# Side-chain replacements in a minibinder against a Sulfobacillus cytotoxin

The target was a cytotoxin from Sulfobacillus thermosulfidooxidans, or possibly one domain of it, and the binder was a 64-residue miniprotein.

Target sequence: MLIVNDKPIIRSKRFDRMYQRLPAVAQAAIDRAIHLHFCRRIPTRAAPLQTHAGLWELRAGPWRVTFKPMPDGIILRACGPHDRTLARP

Starting binder: SPPLEEVIVGNYYETKSGRIGILLETSAKVSDNDEALEKAFKKQAKKFKKFKKKHGLTDEDLEQ

This is the structural model for those sequences.
């Protein structure tokens, strides 16, 4: 069974560059977290950022993804280690 | 006017084997504002709908 989220996802260039520099284990964890949250709609590991209105963090083990939800999709903004990612979400 | 930002647009999927990937991945230059981003989302949704029709896929075929 193939599970597909009909809502598109936009990756910013910043997100893509940060993602590509991460080790494979981090990339796999981030992919899994994105899939579980957005495709399976299991809303247990995401929270709004208190310091940035409209931005959210998604937990992927020791890694984080920041994103902006929008009516017809989501924008992935940054990813990586907790402190680096949340310093400039 | 806000500067154009290069972005990657796509739809996430999971196979029966548990592989996670991105369908219909493409680059686009989009202004970093809500109206331009929503247009990009709607364009991608139309692209995905055409992809499903072209390959004879239904929502049931894609859900696993």

The site comprised the target's N-terminal segment, including strand residues Val4 to Arg11, a strand-and-loop region from Lys68 to Leu76, and helical residues such as His35 and Arg40. The binder paired its first strand with the N-terminal segment and laid its first helix against the region around target Met70. All structures and effects described here came from computation, and none was measured in the laboratory.

1. The first step combined I20E, Q44N and E63Q. Binder Ile20 had rested on target Asp31 and His35, binder Gln44 on target Pro8, and binder Glu63 had grazed target Met1 and Leu2. The variant ranked lower than the starting design and was dropped. It had no reliable placement on the target. A charge at position 20 may have spoiled the packing, but the replacements were not separated.

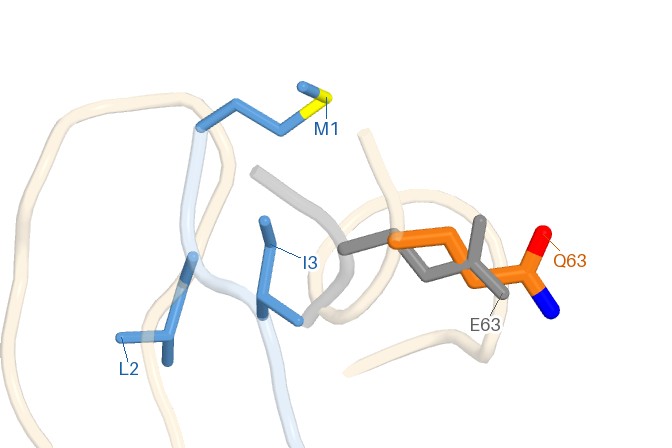
E63Q near target Met1, Leu2 and Ile3, with the variant laid onto the earlier pose (old side chain gray, new one orange, target residues blue). Only one of the repeated predictions is pictured each time, with dashes for its possible hydrogen bonds; a bond that most other predictions lack is treated as absent in the text.

2. E63L changed only the second-helix glutamate that had brushed target Met1 and Leu2. Predicted affinity rose, and this design became the running best. The leucine made just glancing contact with target Ile3, so the contacts offered little explanation, although a nonpolar residue may have suited this hydrophobic terminus.

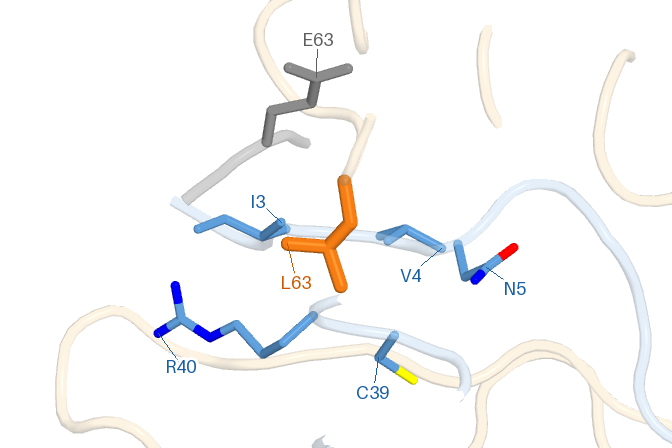
E63L with target Ile3, Val4, Asn5, Cys39 and Arg40, the old binder laid onto the new pose.

3. Y13A removed a first-strand ring that had lain against target Leu2 and Val4, while L62I altered a second-helix residue that also touched Val4. The calculation favored the pair, and both were carried forward. Binder Ile62 kept its contact, whereas binder Ala13 only skimmed target Ile3 and Val4. The smaller side chain may have given the target's N-terminus room to settle, but neither replacement was tested alone.

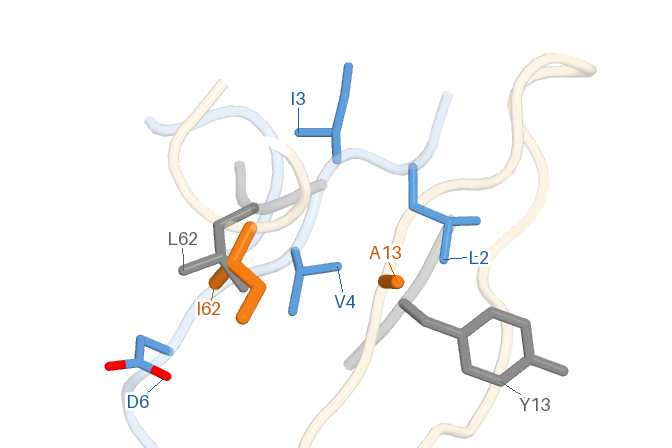
L62I and Y13A beside target Leu2, Ile3, Val4 and Asp6.

4. E14A, T15A and D34E came together. Binder Glu14 had paired with the backbone of target Ile3, hydrogen-bonded to target His35 and formed a salt bridge with target Arg40. Binder Thr15 had no steady partner, and binder Asp34 had bridged to target Lys68 and touched Met70. Predicted affinity fell sharply, and the set was discarded. No dependable complex emerged. Losing the carboxylate at position 14 was a plausible cause, though the other replacements could have contributed.

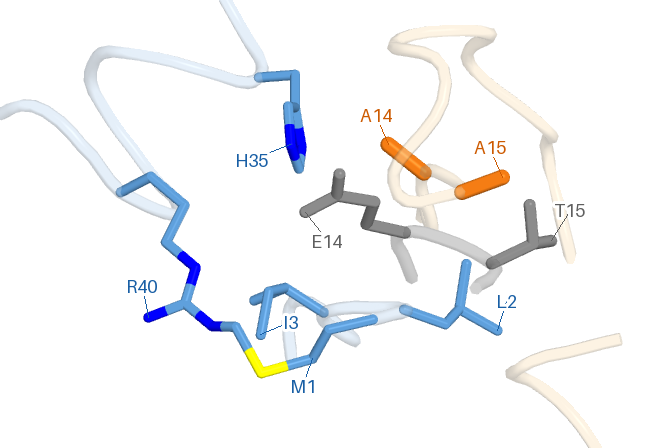
E14A and T15A with target Met1, Leu2, Ile3, His35 and Arg40.

5. E6H and A13S altered first-strand residues that had lightly touched the target, Glu6 at target Lys13 and Ala13 at target Ile3 and Val4. This variant ranked far lower than the running best and was set aside. It could not be placed with confidence, and such faint original contacts did not explain so large a loss.

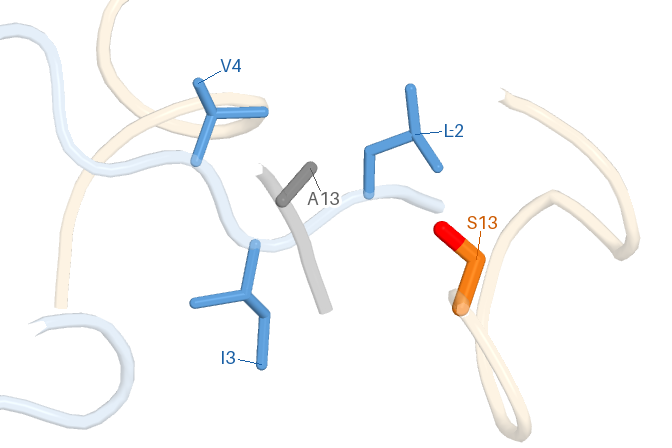
A13S near target Leu2, Ile3 and Val4, the variant laid onto the earlier pose.

6. K52V replaced a first-helix lysine that had formed a salt bridge with target Asp6. Predicted affinity was essentially unchanged, so the lysine stayed. The valine found no lasting partner, while binder Glu6 gained a salt bridge with target Lys13. Either the original bridge was worth little or the new one compensated.

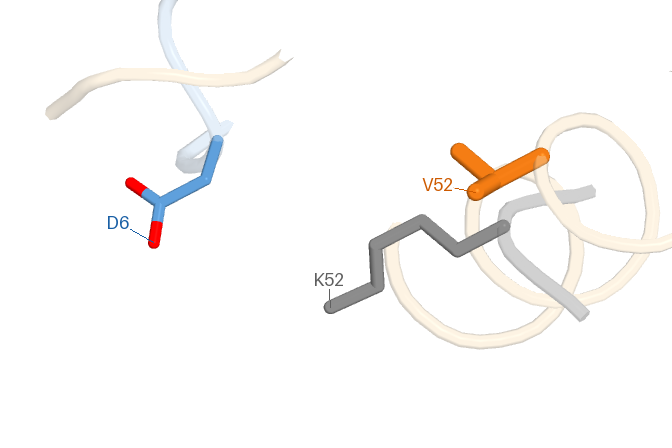
K52V beside target Asp6.

7. Q44M exchanged the first-helix glutamine that had leaned on target Pro8. The calculation strongly disfavored it, and glutamine was retained. No trustworthy bound arrangement was found. Since asparagine here had also been part of a lower-ranked variant in step 1, the position may have needed both the reach and the amide of glutamine.

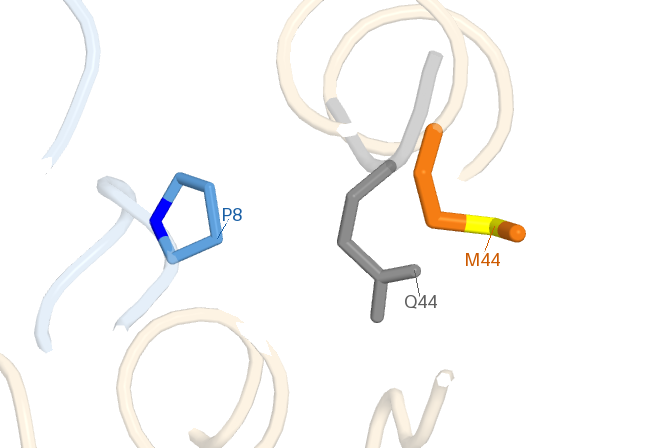
Q44M beside target Pro8, the variant laid onto the earlier pose.

8. I8T, I20F and F41L were made together. Binder Ile8 had packed against target Arg11 and paired with its backbone, and binder Ile20 had touched target His35. Binder Phe41, in the first helix, had sat among target Pro8, Ile10, Met70 and Asp72 to Ile75. Predicted affinity rose greatly, giving a new running best. Binder Thr8 kept the Arg11 contacts and added a hydrogen bond to target Asp16, while binder Phe20 spanned target His35 and Cys39. Binder Leu41 gained target Ile9 and gave up Ile74 and Ile75. New backbone hydrogen bonds also joined binder Tyr12 and Glu14 to target Lys7 and Asn5. Better packing may have let the strands pair more closely, but the credit belonged to the whole set.

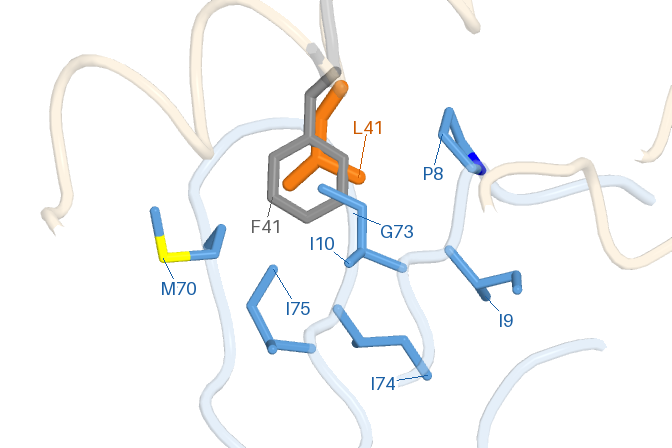
F41L among target Pro8, Ile9, Ile10, Met70, Gly73, Ile74 and Ile75.

9. N11Y was paired with E38K. Binder Asn11 had skirted target Lys7 to Ile9, and binder Glu38 had lain against target Pro71 and Asp72, hydrogen-bonding to the latter's backbone despite their like charges. By the model, the variant was much less likely to bind, and it was dropped. Its position on the target was uncertain. The backbone bond may have mattered more than the repulsion, or the tyrosine may have been responsible.

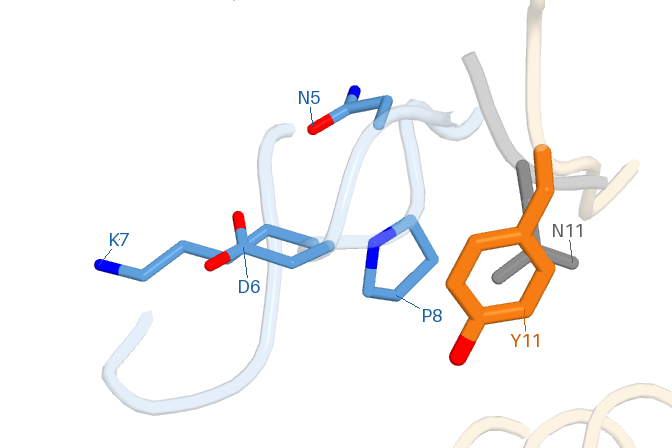
N11Y with target Asn5, Asp6, Lys7 and Pro8.

10. G10A and A45K enlarged a strand glycine that had paired with the backbone of target Ile9 and a helix alanine that had just reached target Pro8. The variant ranked level with the running best and was not adopted. Binder Ala10 kept the pairing, and binder Lys45 met target Pro8 and formed a salt bridge with target Asp72. Lost contacts at binder Thr8 and Tyr12 may have offset these gains.

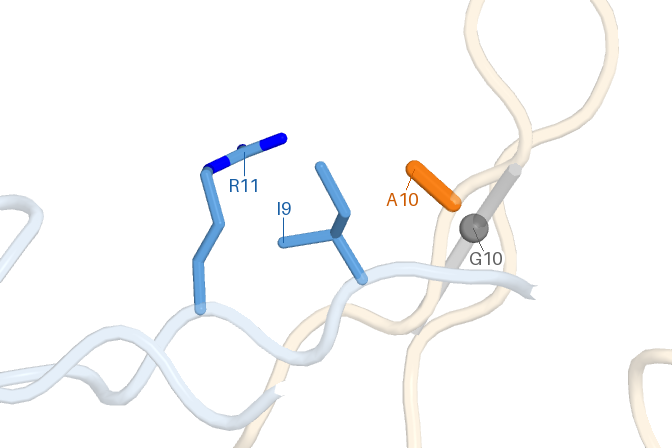
G10A beside target Ile9 and Arg11.

11. G10A was next combined with N11Y and E14L. Binder Gly10 and Asn11 had lain along target Lys7 to Ile9, while binder Glu14 had paired with the backbone of target Val4 and Asn5 and made polar contacts with Asn5, His35 and Arg40. Predicted affinity was far lower, and the running best stood. Binder Ala10 kept its backbone bond, and binder Tyr11 covered target Val4, Lys7 and Pro8, but binder Leu14 held only a backbone bond to target Ile3. The added packing probably could not repay the lost polar contacts.

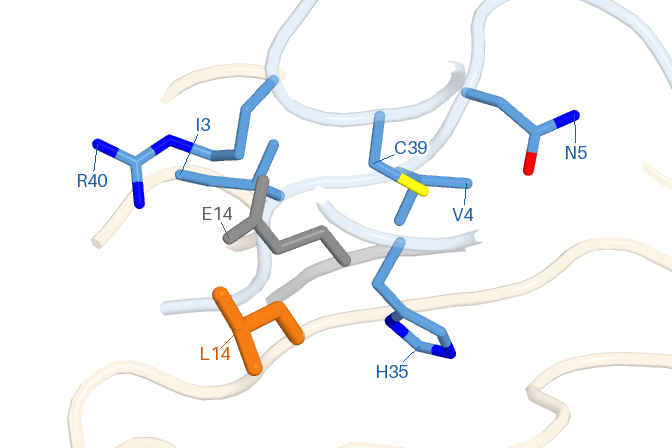
E14L with target Ile3, Val4, Asn5, His35, Cys39 and Arg40.

12. N11Y and E14L were repeated without G10A, again replacing the asparagine near target Pro8 and the glutamate bonded to target His35 and Arg40. The pair was disfavored by the calculation and left behind. The binder shifted, with its Tyr11 against target Lys7 and Pro8 and its Leu14 against target His35. Leucine could offer no salt bridge, which again suggested a role for the carboxylate without isolating it.

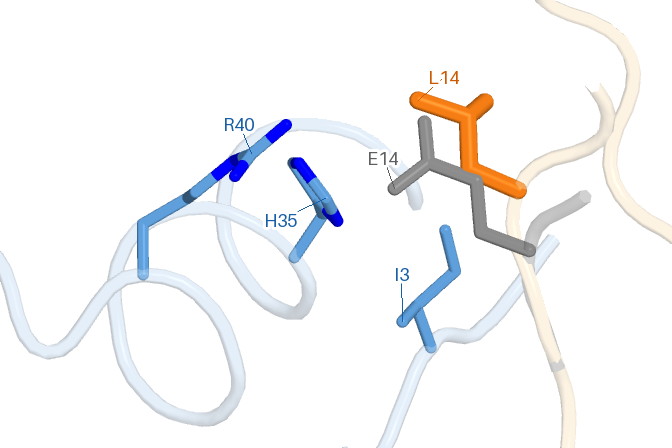
E14L with target Ile3, His35 and Arg40, the old binder laid onto the new pose.

13. A45K alone replaced the alanine at the edge of target Pro8. Predicted affinity fell, so alanine remained. The lysine again touched Pro8 and bridged to target Asp72, while the hydrogen bonds from binder Thr8 to target Asp16 and from binder Tyr12 to target Lys7 disappeared. Step 10 had lost these too without penalty, so they did not explain the decline. A new salt bridge was no guarantee of improvement.

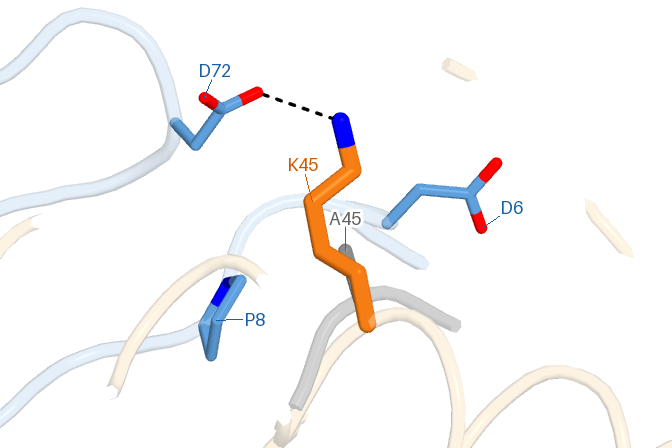
A45K with target Asp6, Pro8 and Asp72.

14. N11L, F20W and A40T followed. Binder Phe20 had covered target His35 and Cys39, while binder Asn11 and Ala40 had marginal contacts with target Lys7 to Ile9 and with Ile10, respectively. The design ranked far lower and was not kept. In a shifted pose, binder Leu11 met target Asn5, binder Thr40 still hardly reached Ile10, and binder Trp20 lay on target Asp31, Ile34 and His35. The larger ring may have displaced the binder, although its effect was not isolated.

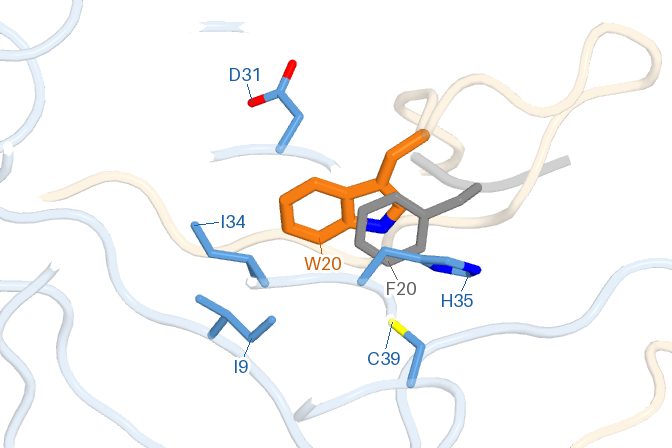
F20W among target Ile9, Asp31, Ile34, His35 and Cys39.

15. G10A by itself added a methyl group to the residue paired with target Ile9. Predicted affinity held about steady, and glycine was kept. The backbone bond survived. The hydrogen bonds lost in step 13 vanished again, but binder Asn11 and Tyr12 gained others to target Asp6 and Arg11, perhaps an even trade.

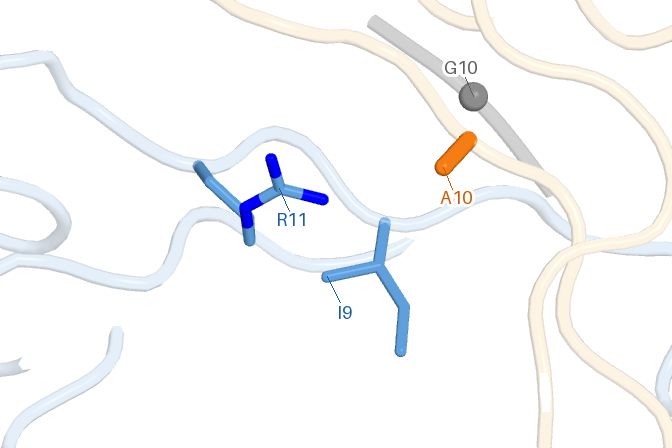
G10A with target Ile9 and Arg11.

16. N11S, L23E and L41G were combined. Binder Asn11 had only brushed the target strand and binder Leu23 had no stable target contact, but binder Leu41 had nestled among target Pro8 to Ile10, Met70, Asp72 and Gly73. The calculation strongly disfavored the variant, and it was discarded. No convincing complex was obtained. Glycine probably left the hydrophobic patch uncovered and loosened the helix, though the other replacements may have added to the loss.

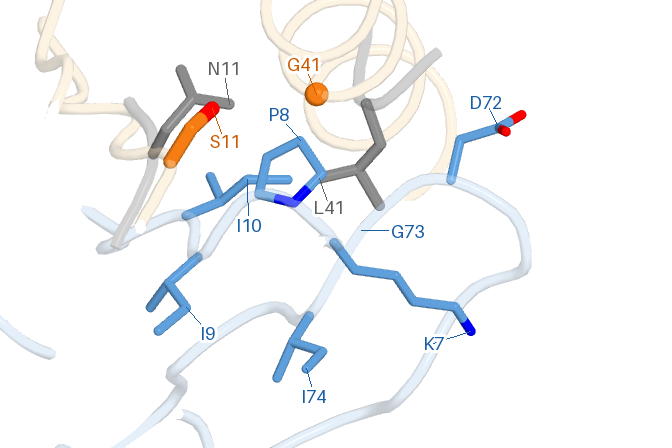
L41G and N11S with target Lys7 to Ile10 and Asp72 to Ile74.

The best design overall came from step 8. It carried I8T, Y13A, I20F, F41L, L62I and E63L, had a confidently modelled interface, and ranked far higher than the start.

Final binder: SPPLEEVTVGNYAETKSGRFGILLETSAKVSDNDEALEKALKKQAKKFKKFKKKHGLTDEDILQ

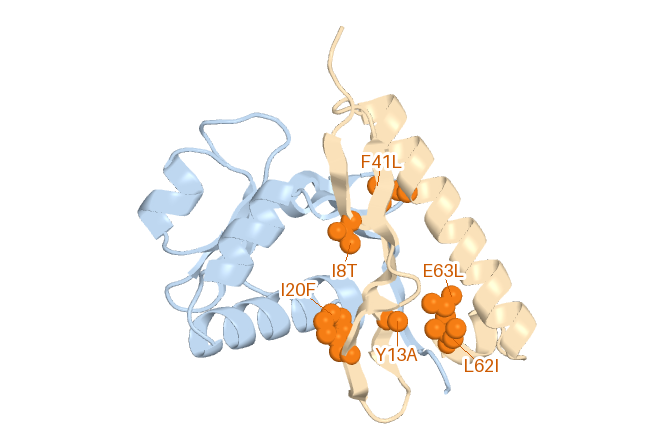
The final complex, with the target pale blue, the binder pale orange and side chains that differ from the start as orange spheres.

Against this target, the predictions favored a binder strand paired with the N-terminal segment through positions 8, 10, 12 and 14. The preferred strand placed threonine near target Asp16, tyrosine against target Ile9, Ile34 and Leu76, and glutamate by target His35 and Arg40. Alanine at 13 and aliphatic residues at 62 and 63 suited the region around target Ile3. The best model also had phenylalanine at 20 over target His35 and Cys39, leucine at 41 against target Ile10 and Met70, and glutamine at 44 on target Pro8.

The calculation argued directly against methionine at binder position 44 and against lysine at 45 on its own. Less certainly, because the evidence came from combined replacements, it argued against removing the carboxylate at 14, reversing the charge at 38, placing bulky residues at 11, using glutamate or tryptophan at 20, and stripping the side chain from 41.